The target was the zinc resistance-associated protein homolog of Nitratidesulfovibrio vulgaris.

Target sequence: RGHGNYHGQGQMMGQAYEALTPEKQAKFDSLIDAFNTKVTPLRDKLWAKHTELNALSSNPNTKPEDIRKLTDEITALRTQYRTEAANLDASMQKEVGIKTHFATMGHRGMGGMGGGCGMMGGKGGMGSGMMQMHDGEGPHRGQNM

Starting minibinder: ESLREIAERMLRKLRRILRKRKSPVFRKFYRILKRFLEEGNFEAFAYEGYLSDMMNILRIVSQ

A model of the two together, with the target as the first chain:
Amino acid sequence: RGHGNYHGQGQMMGQAYEALTPEKQAKFDSLIDAFNTKVTPLRDKLWAKHTELNALSSNPNTKPEDIRKLTDEITALRTQYRTEAANLDASMQKEVGIKTHFATMGHRGMGGMGGGCGMMGGKGGMGSGMMQMHDGEGPHRGQNM
Amino acid sequence: ESLREIAERMLRKLRRILRKRKSPVFRKFYRILKRFLEEGNFEAFAYEGYLSDMMNILRIVSQ
Repeated sequence: RGHGNYHGQGQMMGQAYEALTPEKQAKFDSLIDAFNTKVTPLRDKLWAKHTELNALSSNPNTKPEDIRKLTDEITALRTQYRTEAANLDASMQKEVGIKTHFATMGHRGMGGMGGGCGMMGGKGGMGSGMMQMHDGEGPHRGQNM
Repeated sequence: ESLREIAERMLRKLRRILRKRKSPVFRKFYRILKRFLEEGNFEAFAYEGYLSDMMNILRIVSQ
């Protein structure tokens, strides 16, 4: 277990929730709830469009234009999701005093295990090929492989 | 490890957290995850970002 993954020094999630004051714990919970409220509609739309993309991609009569339009819509939703995740990371630092990485892990997690949008994989799994995330490339724990 | 196995492990962690503290947000996560397990919608669970977000949160809380 201790082989090549010695990247944990310094950035470990050692700011345990249990070490927070009750007020900071309540703030943490509130920020998470607000985040989920904001991204729930994005999650719903992303799943619906993912399903549609799979259907279009399986149909040999599908026009490339229709695929591109749909992947553009998915990319826009992923960008909105990533923005909210970055706002959460900033609020966690400012209001709770902990460093979190929702933006780097979250923007990459859409379909990451399933890879259902492989043809539009976008360098990181689900996002369309336009998801060239040059900044904030995530923690690089092999998830890009 | 399958998505089902990952979700079941996360559900066990959520149960432990909820036994120790009252948290409306984790209770909501518990209901969401349990519904995914009951319905078998594991691909949606991963694709929608619940999987990565809940894993991240559980890492922070379960330390």

Every structure, and every gain, loss or tie in binding, was computed rather than measured.

The first variant was F29Y/Y47W/N56W. Binder Phe29 had rested on target Ile32 and Asn36, Tyr47 on target Leu46, Trp47 and His50, and Asn56 on target Phe102 and Met105. Judged against its parent, the starting design, it conferred diminished predicted binding and was dropped. The tryptophans found extra partners, but the binder shifted and its Lys28 lost a salt bridge to target Asp33, perhaps because of the added bulk.

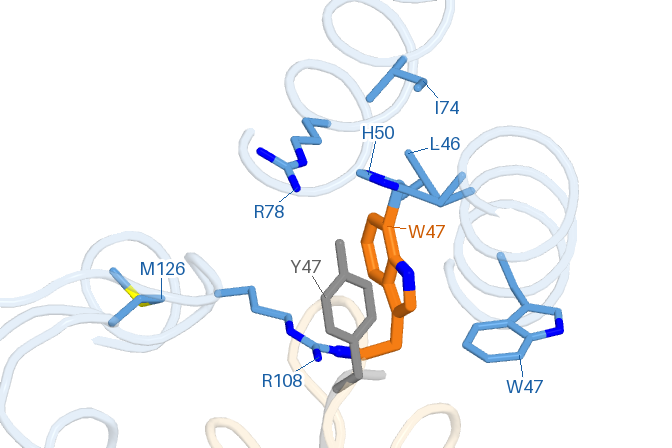
Y47W near target Leu46, Trp47 and His50, with the old side chain gray, the new orange and target residues blue. Throughout, dashed lines are the polar contacts of just the one model drawn; the text follows the consensus of the predictions, so the two can differ.

S52G/D53E/N56E altered helix 4, where Ser52 had grazed the target, Asp53 had engaged target Phe35, Arg43 and Tyr81, and Asn56 had met target Phe102. The modelled interface became stronger, making this variant the parent. In a shifted pose, Glu53 kept the salt bridge to target Arg43 and hydrogen-bonded to target Asn36, while Glu56 bonded to target His101. Glutamate's reach plausibly suited these polar partners.

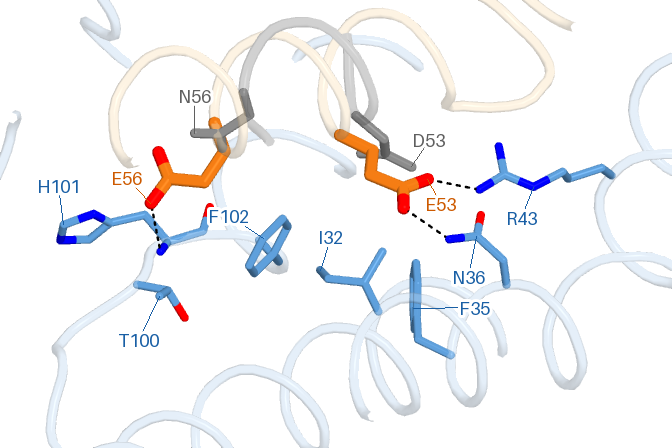
D53E and N56E near target Asn36, Arg43 and His101.

In Y47H/G49T/S62Y, Tyr47 had lain against target Trp47 and His50, the backbone of loop residue Gly49 had bonded to target Tyr81, and Ser62 had brushed target Gly14. Predicted binding was far worse than the parent's. No reliable pose emerged, so a smaller ring or a stiffer loop remained only possible causes.

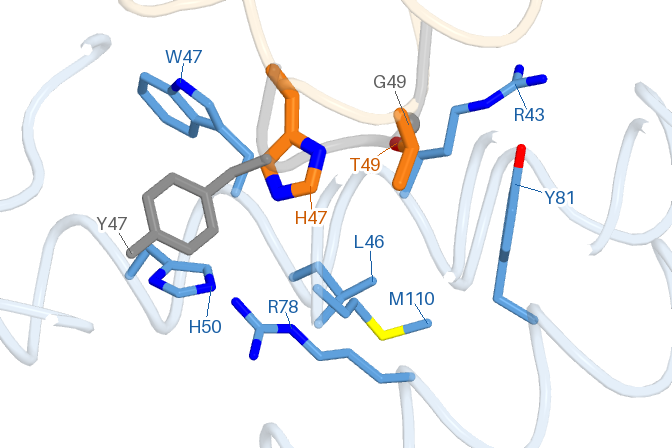
Y47H and G49T near target Trp47, His50 and Tyr81.

I6E/F29L/L37Y replaced Phe29 of helix 2, which touched target Ile32 and Asn36, and residues without lasting target contacts. The swaps conferred improved computed binding and were kept. Leu29 only skimmed those partners, while binder Phe26 gained target Phe28 and Tyr47 regained target Leu46. The helices may have settled more closely, though no single swap could be credited.

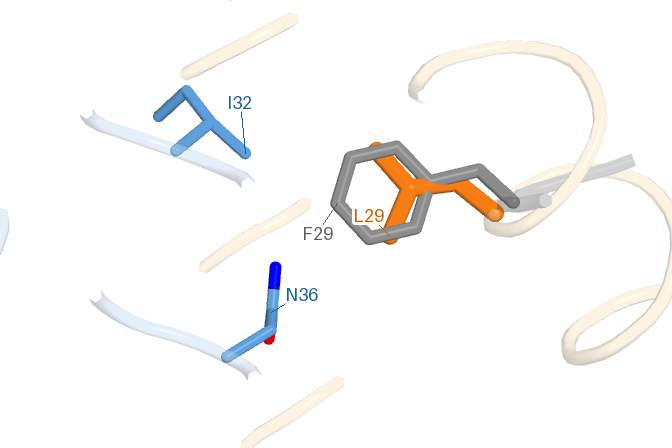
F29L beside target Ile32 and Asn36.

Of the residues changed by E38D/E48K/S62L, only Glu48 in helix 3 had been well engaged, lying on target Arg43 and Trp47 near the like-charged Asp44. The interface was predicted to become far weaker. The binder moved, taking Lys48 to target Gly109 and Gly114 and parting Ser23 from target Asp29. The displacement probably mattered more than lysine itself.

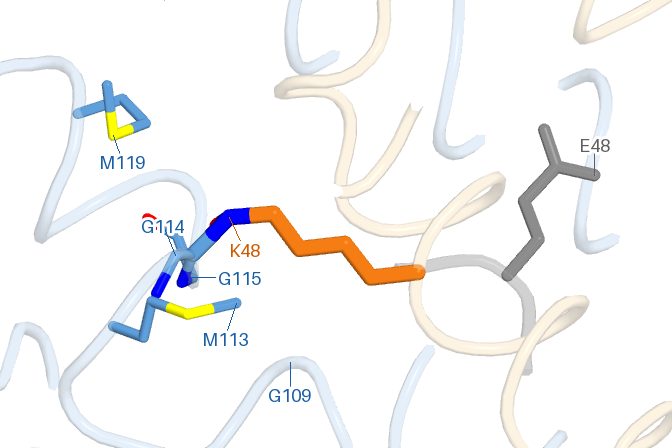
E48K near target Gly109 and Gly114, with the parent overlaid on the variant's pose.

Before S23N/L29I/Y47L, loop residue Ser23 had bonded to target Asp29, Leu29 had skimmed target Ile32, and Tyr47 had covered target Leu46, Trp47 and His50. Expected binding was far worse than the parent's. Asn23 kept its bond and Ile29 changed little, but Leu47 turned toward target Met110 and Met113, suggesting that the original patch preferred tyrosine's flat ring.

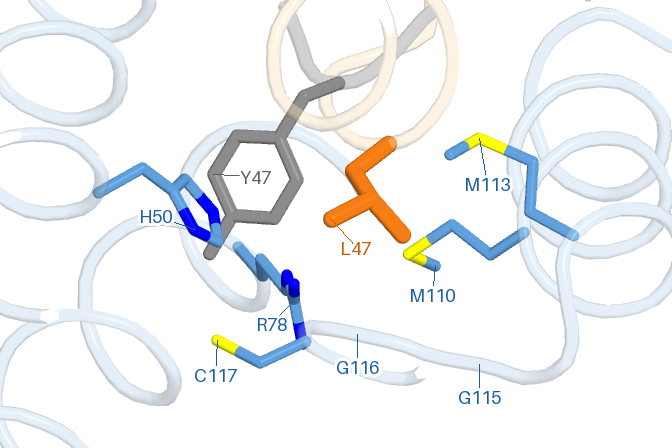
Y47L amid target His50, Met110 and Met113.

E1P/A7V/F42Y/S62L changed residues with no firm hold on the target, Ser62 merely brushing its Gly14. Judged against the parent, this variant conferred improved predicted binding and replaced it. None of the new side chains made a lasting target contact, leaving the gain unexplained.

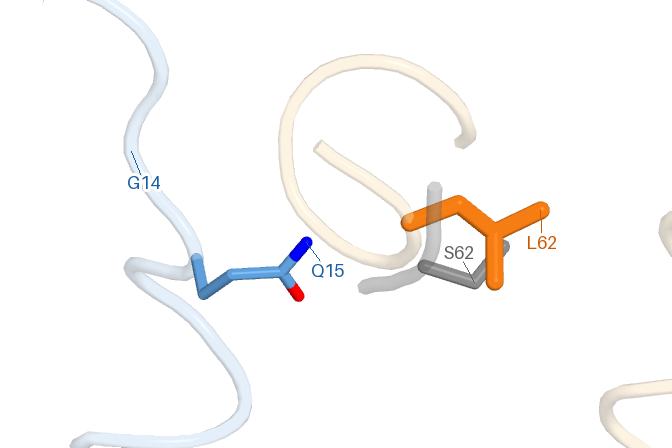
S62L near target Gly14 and Gln15.

R21T/M55Y/I57M replaced loop residue Arg21, bonded to target Tyr17, Gln25 and Asp29. In helix 4, Met55 had touched target Met105 and Arg108, and Ile57 target Ile32 and Phe102. The computed interface became far weaker. Met57 added target Phe28, but the pose shifted and Thr21 scarcely reached target Tyr17. Threonine was probably too short to sustain arginine's polar network.

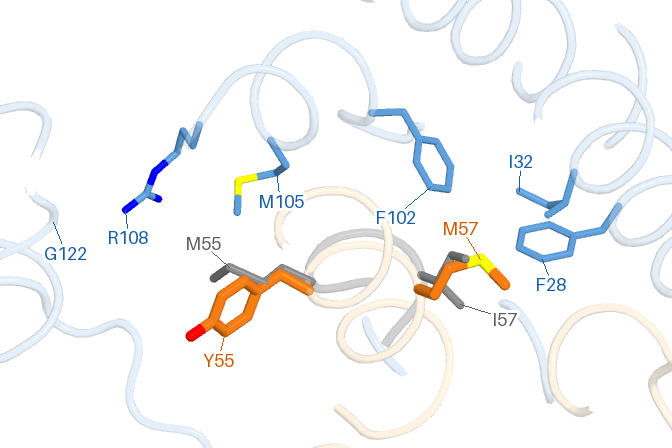
I57M and M55Y near target Phe28, Ile32, Phe102 and Met105.

E38D/E48K/M55A revisited the unengaged Glu38, along with Glu48 on target Arg43 and Trp47, and Met55 on target Met105 and Arg108. Predicted binding was slightly better than the parent's, and the swaps were carried forward. This time Lys48 stayed in place and formed a salt bridge with target Asp44, while Ala55 perhaps left room for the new pairing of binder Glu6 with target Arg108. All of E38D/E48K/S62L was now present, so that earlier loss apparently depended on context.

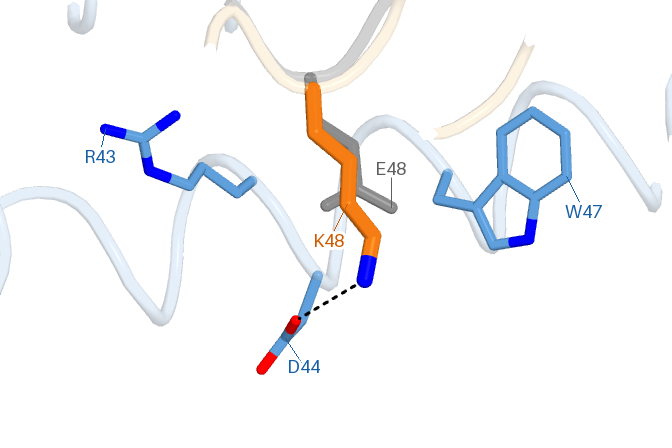
E48K beside target Arg43, Asp44 and Trp47.

In A44R/K48H/E53I/Q63N, Ala44 had touched target Trp47, Lys48 and Glu53 had paired with target Asp44 and Arg43 respectively, and terminal Gln63 had made only glancing contacts. The swaps conferred greatly diminished modelled binding. Arg44 took over the pairing with target Asp44, but Ile53, though lying against target Phe35, Tyr81 and Phe102, could not replace glutamate's polar bonds, a likely cost.

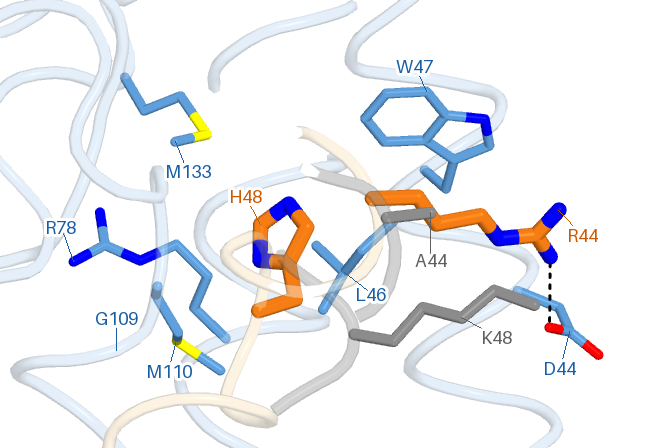
K48H and A44R near target Asp44, Leu46 and Trp47.

E6W/R21K/V25K replaced Glu6 of helix 1, paired with target Arg108; Arg21, bonded to target Tyr17 and Gln25; and Val25, nestled against target Asp29, Ile32 and Asp33. The interface was expected to become far weaker. The binder could not be placed reliably, so contacts offered no explanation.

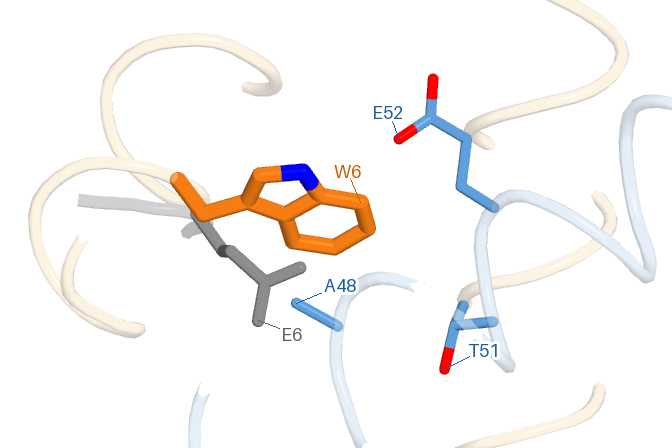
E6W near target Ala48, Thr51 and Glu52, with the parent overlaid on the variant's pose.

V25R/N41Y/E56Q/R59S again changed Val25 beside target Ile32, together with the unengaged Asn41, and Glu56 and Arg59, both bonded to target His101. Computed binding was far worse than the parent's, with no dependable pose. As in the previous variant, a long cation may have fitted poorly in valine's place, but the other swaps could equally have been responsible.

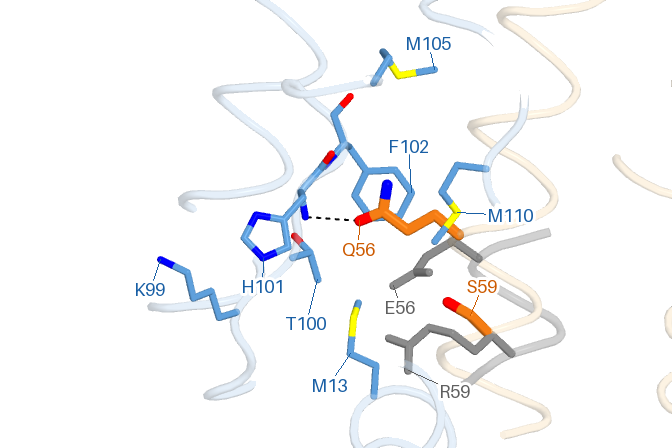
E56Q and R59S near target His101, Phe102 and Met105.

Before Y42F/A55M/Q63N, Tyr42 had lacked a target partner, while Ala55 and Gln63 had made only faint contacts. The swaps conferred essentially no change in predicted binding, and the parent stood. Met55 recovered target Met105 and Arg108 as binder Glu6 lost its bridge to that arginine, possibly an even trade.

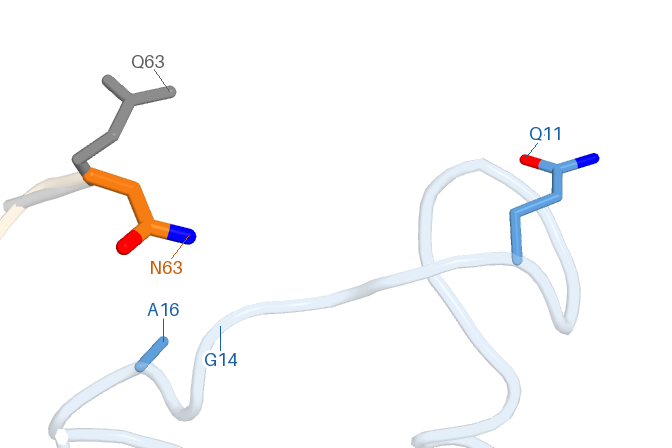
Q63N near target Gln11, Gly14 and Ala16.

N41L/K48F/G52P replaced the free loop residue Asn41, Lys48 with its bridge to target Asp44, and Gly52, which grazed target Met105 and Gly106. The modelled interface became far weaker. Phe48 still lay on target Arg43 and Trp47 but offered no charge, and proline may have strained the first turn of helix 4.

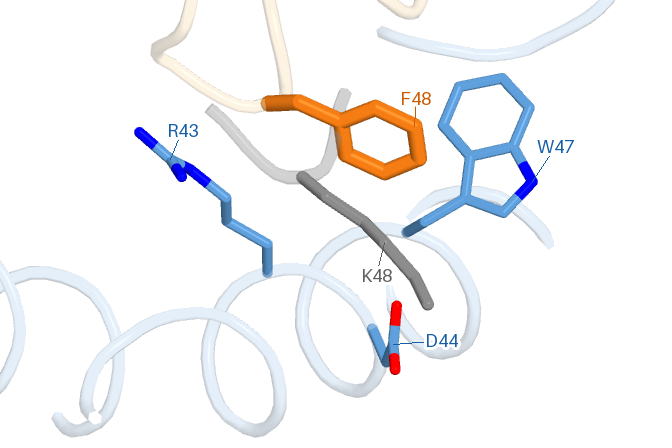
K48F beside target Arg43, Asp44 and Trp47.

In N41Y/E43Q/A46R/E56H, Glu43 had engaged target Trp47 and His50, Ala46 target Gly109, and Glu56 target His101. Expected binding was far worse than the parent's. Arg46 paired with target Asp44 in a shifted pose, but Gln43 disengaged and His56 bonded only to the backbone of target His101. The lost hydrogen bonds may have outweighed the new salt bridge.

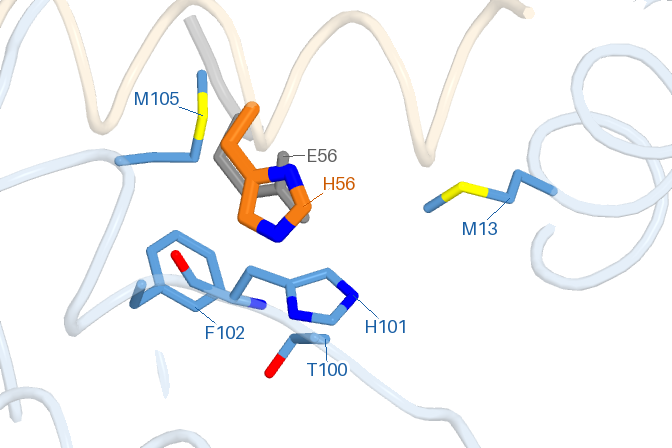
E56H near target Thr100, His101 and Phe102.

E6A/E43Q/Y47W changed Glu6, the partner of target Arg108, and Glu43 and Tyr47, both against target Trp47 and His50. Judged against the parent, it conferred greatly diminished predicted binding. Binder Trp47 spread over the target's C-terminal stretch, including Glu137 to Arg141, as the pose moved and binder Arg21 and Ser23 lost hydrogen bonds. The new surface apparently did not repay the disruption.

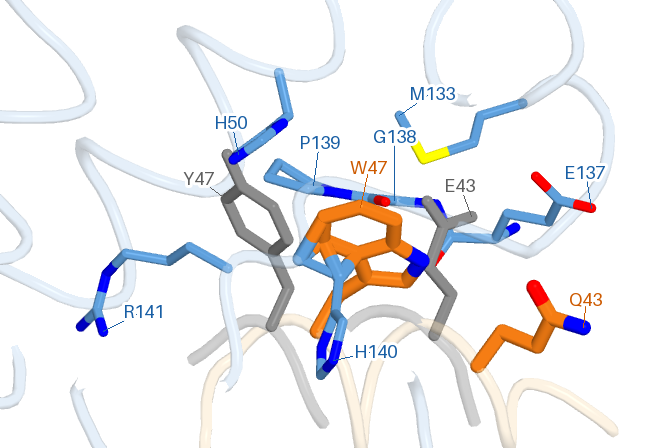
Y47W and E43Q near target His50, Glu137 and His140.

The best design was therefore the parent established by E38D/E48K/M55A, which also inherited S52G/D53E/N56E, I6E/F29L/L37Y and E1P/A7V/F42Y/S62L. It was predicted to bind far better than the start, with a confidently modelled interface.

Final sequence: PSLREEVERMLRKLRRILRKRKSPVFRKLYRILKRFYDEGNYEAFAYKGYLGEMAEILRIVLQ

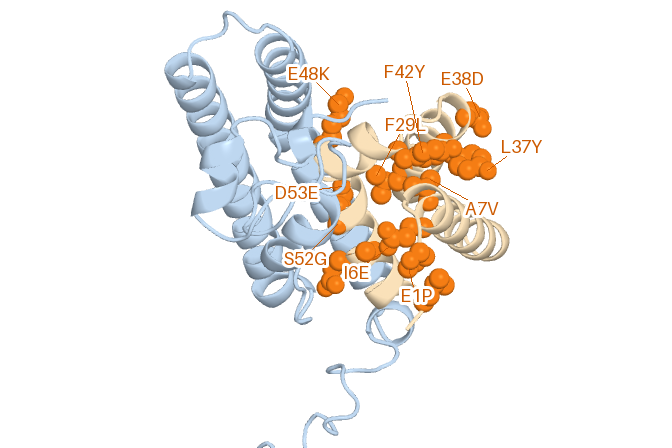
The final complex, with the target pale blue, the binder pale orange and side chains differing from the start as orange spheres.

The predictions favored hydrophobic packing bordered by well-matched polar groups. Binder Val25, Phe26, Ile57, Ile60 and Val61 supplied nonpolar cover for target Tyr17, Phe28, Ile32 and Phe102, while Tyr47 and Glu43 held target Trp47 and His50. Glutamates at binder positions 53 and 56 suited target Asn36, Arg43 and His101, and binder Arg21 and Ser23 offered hydrogen bonds to target Tyr17, Gln25 and Asp29. Pairing Lys48 with target Asp44 and Glu6 with target Arg108 accompanied only a slight gain. The predictions disfavored variants that replaced binder Tyr47, Arg21 or the glutamates at 43, 53 and 56, or put a long cation at 25, although none of these swaps was tested alone. New contacts obtained at the expense of these anchors generally went with weaker predicted binding.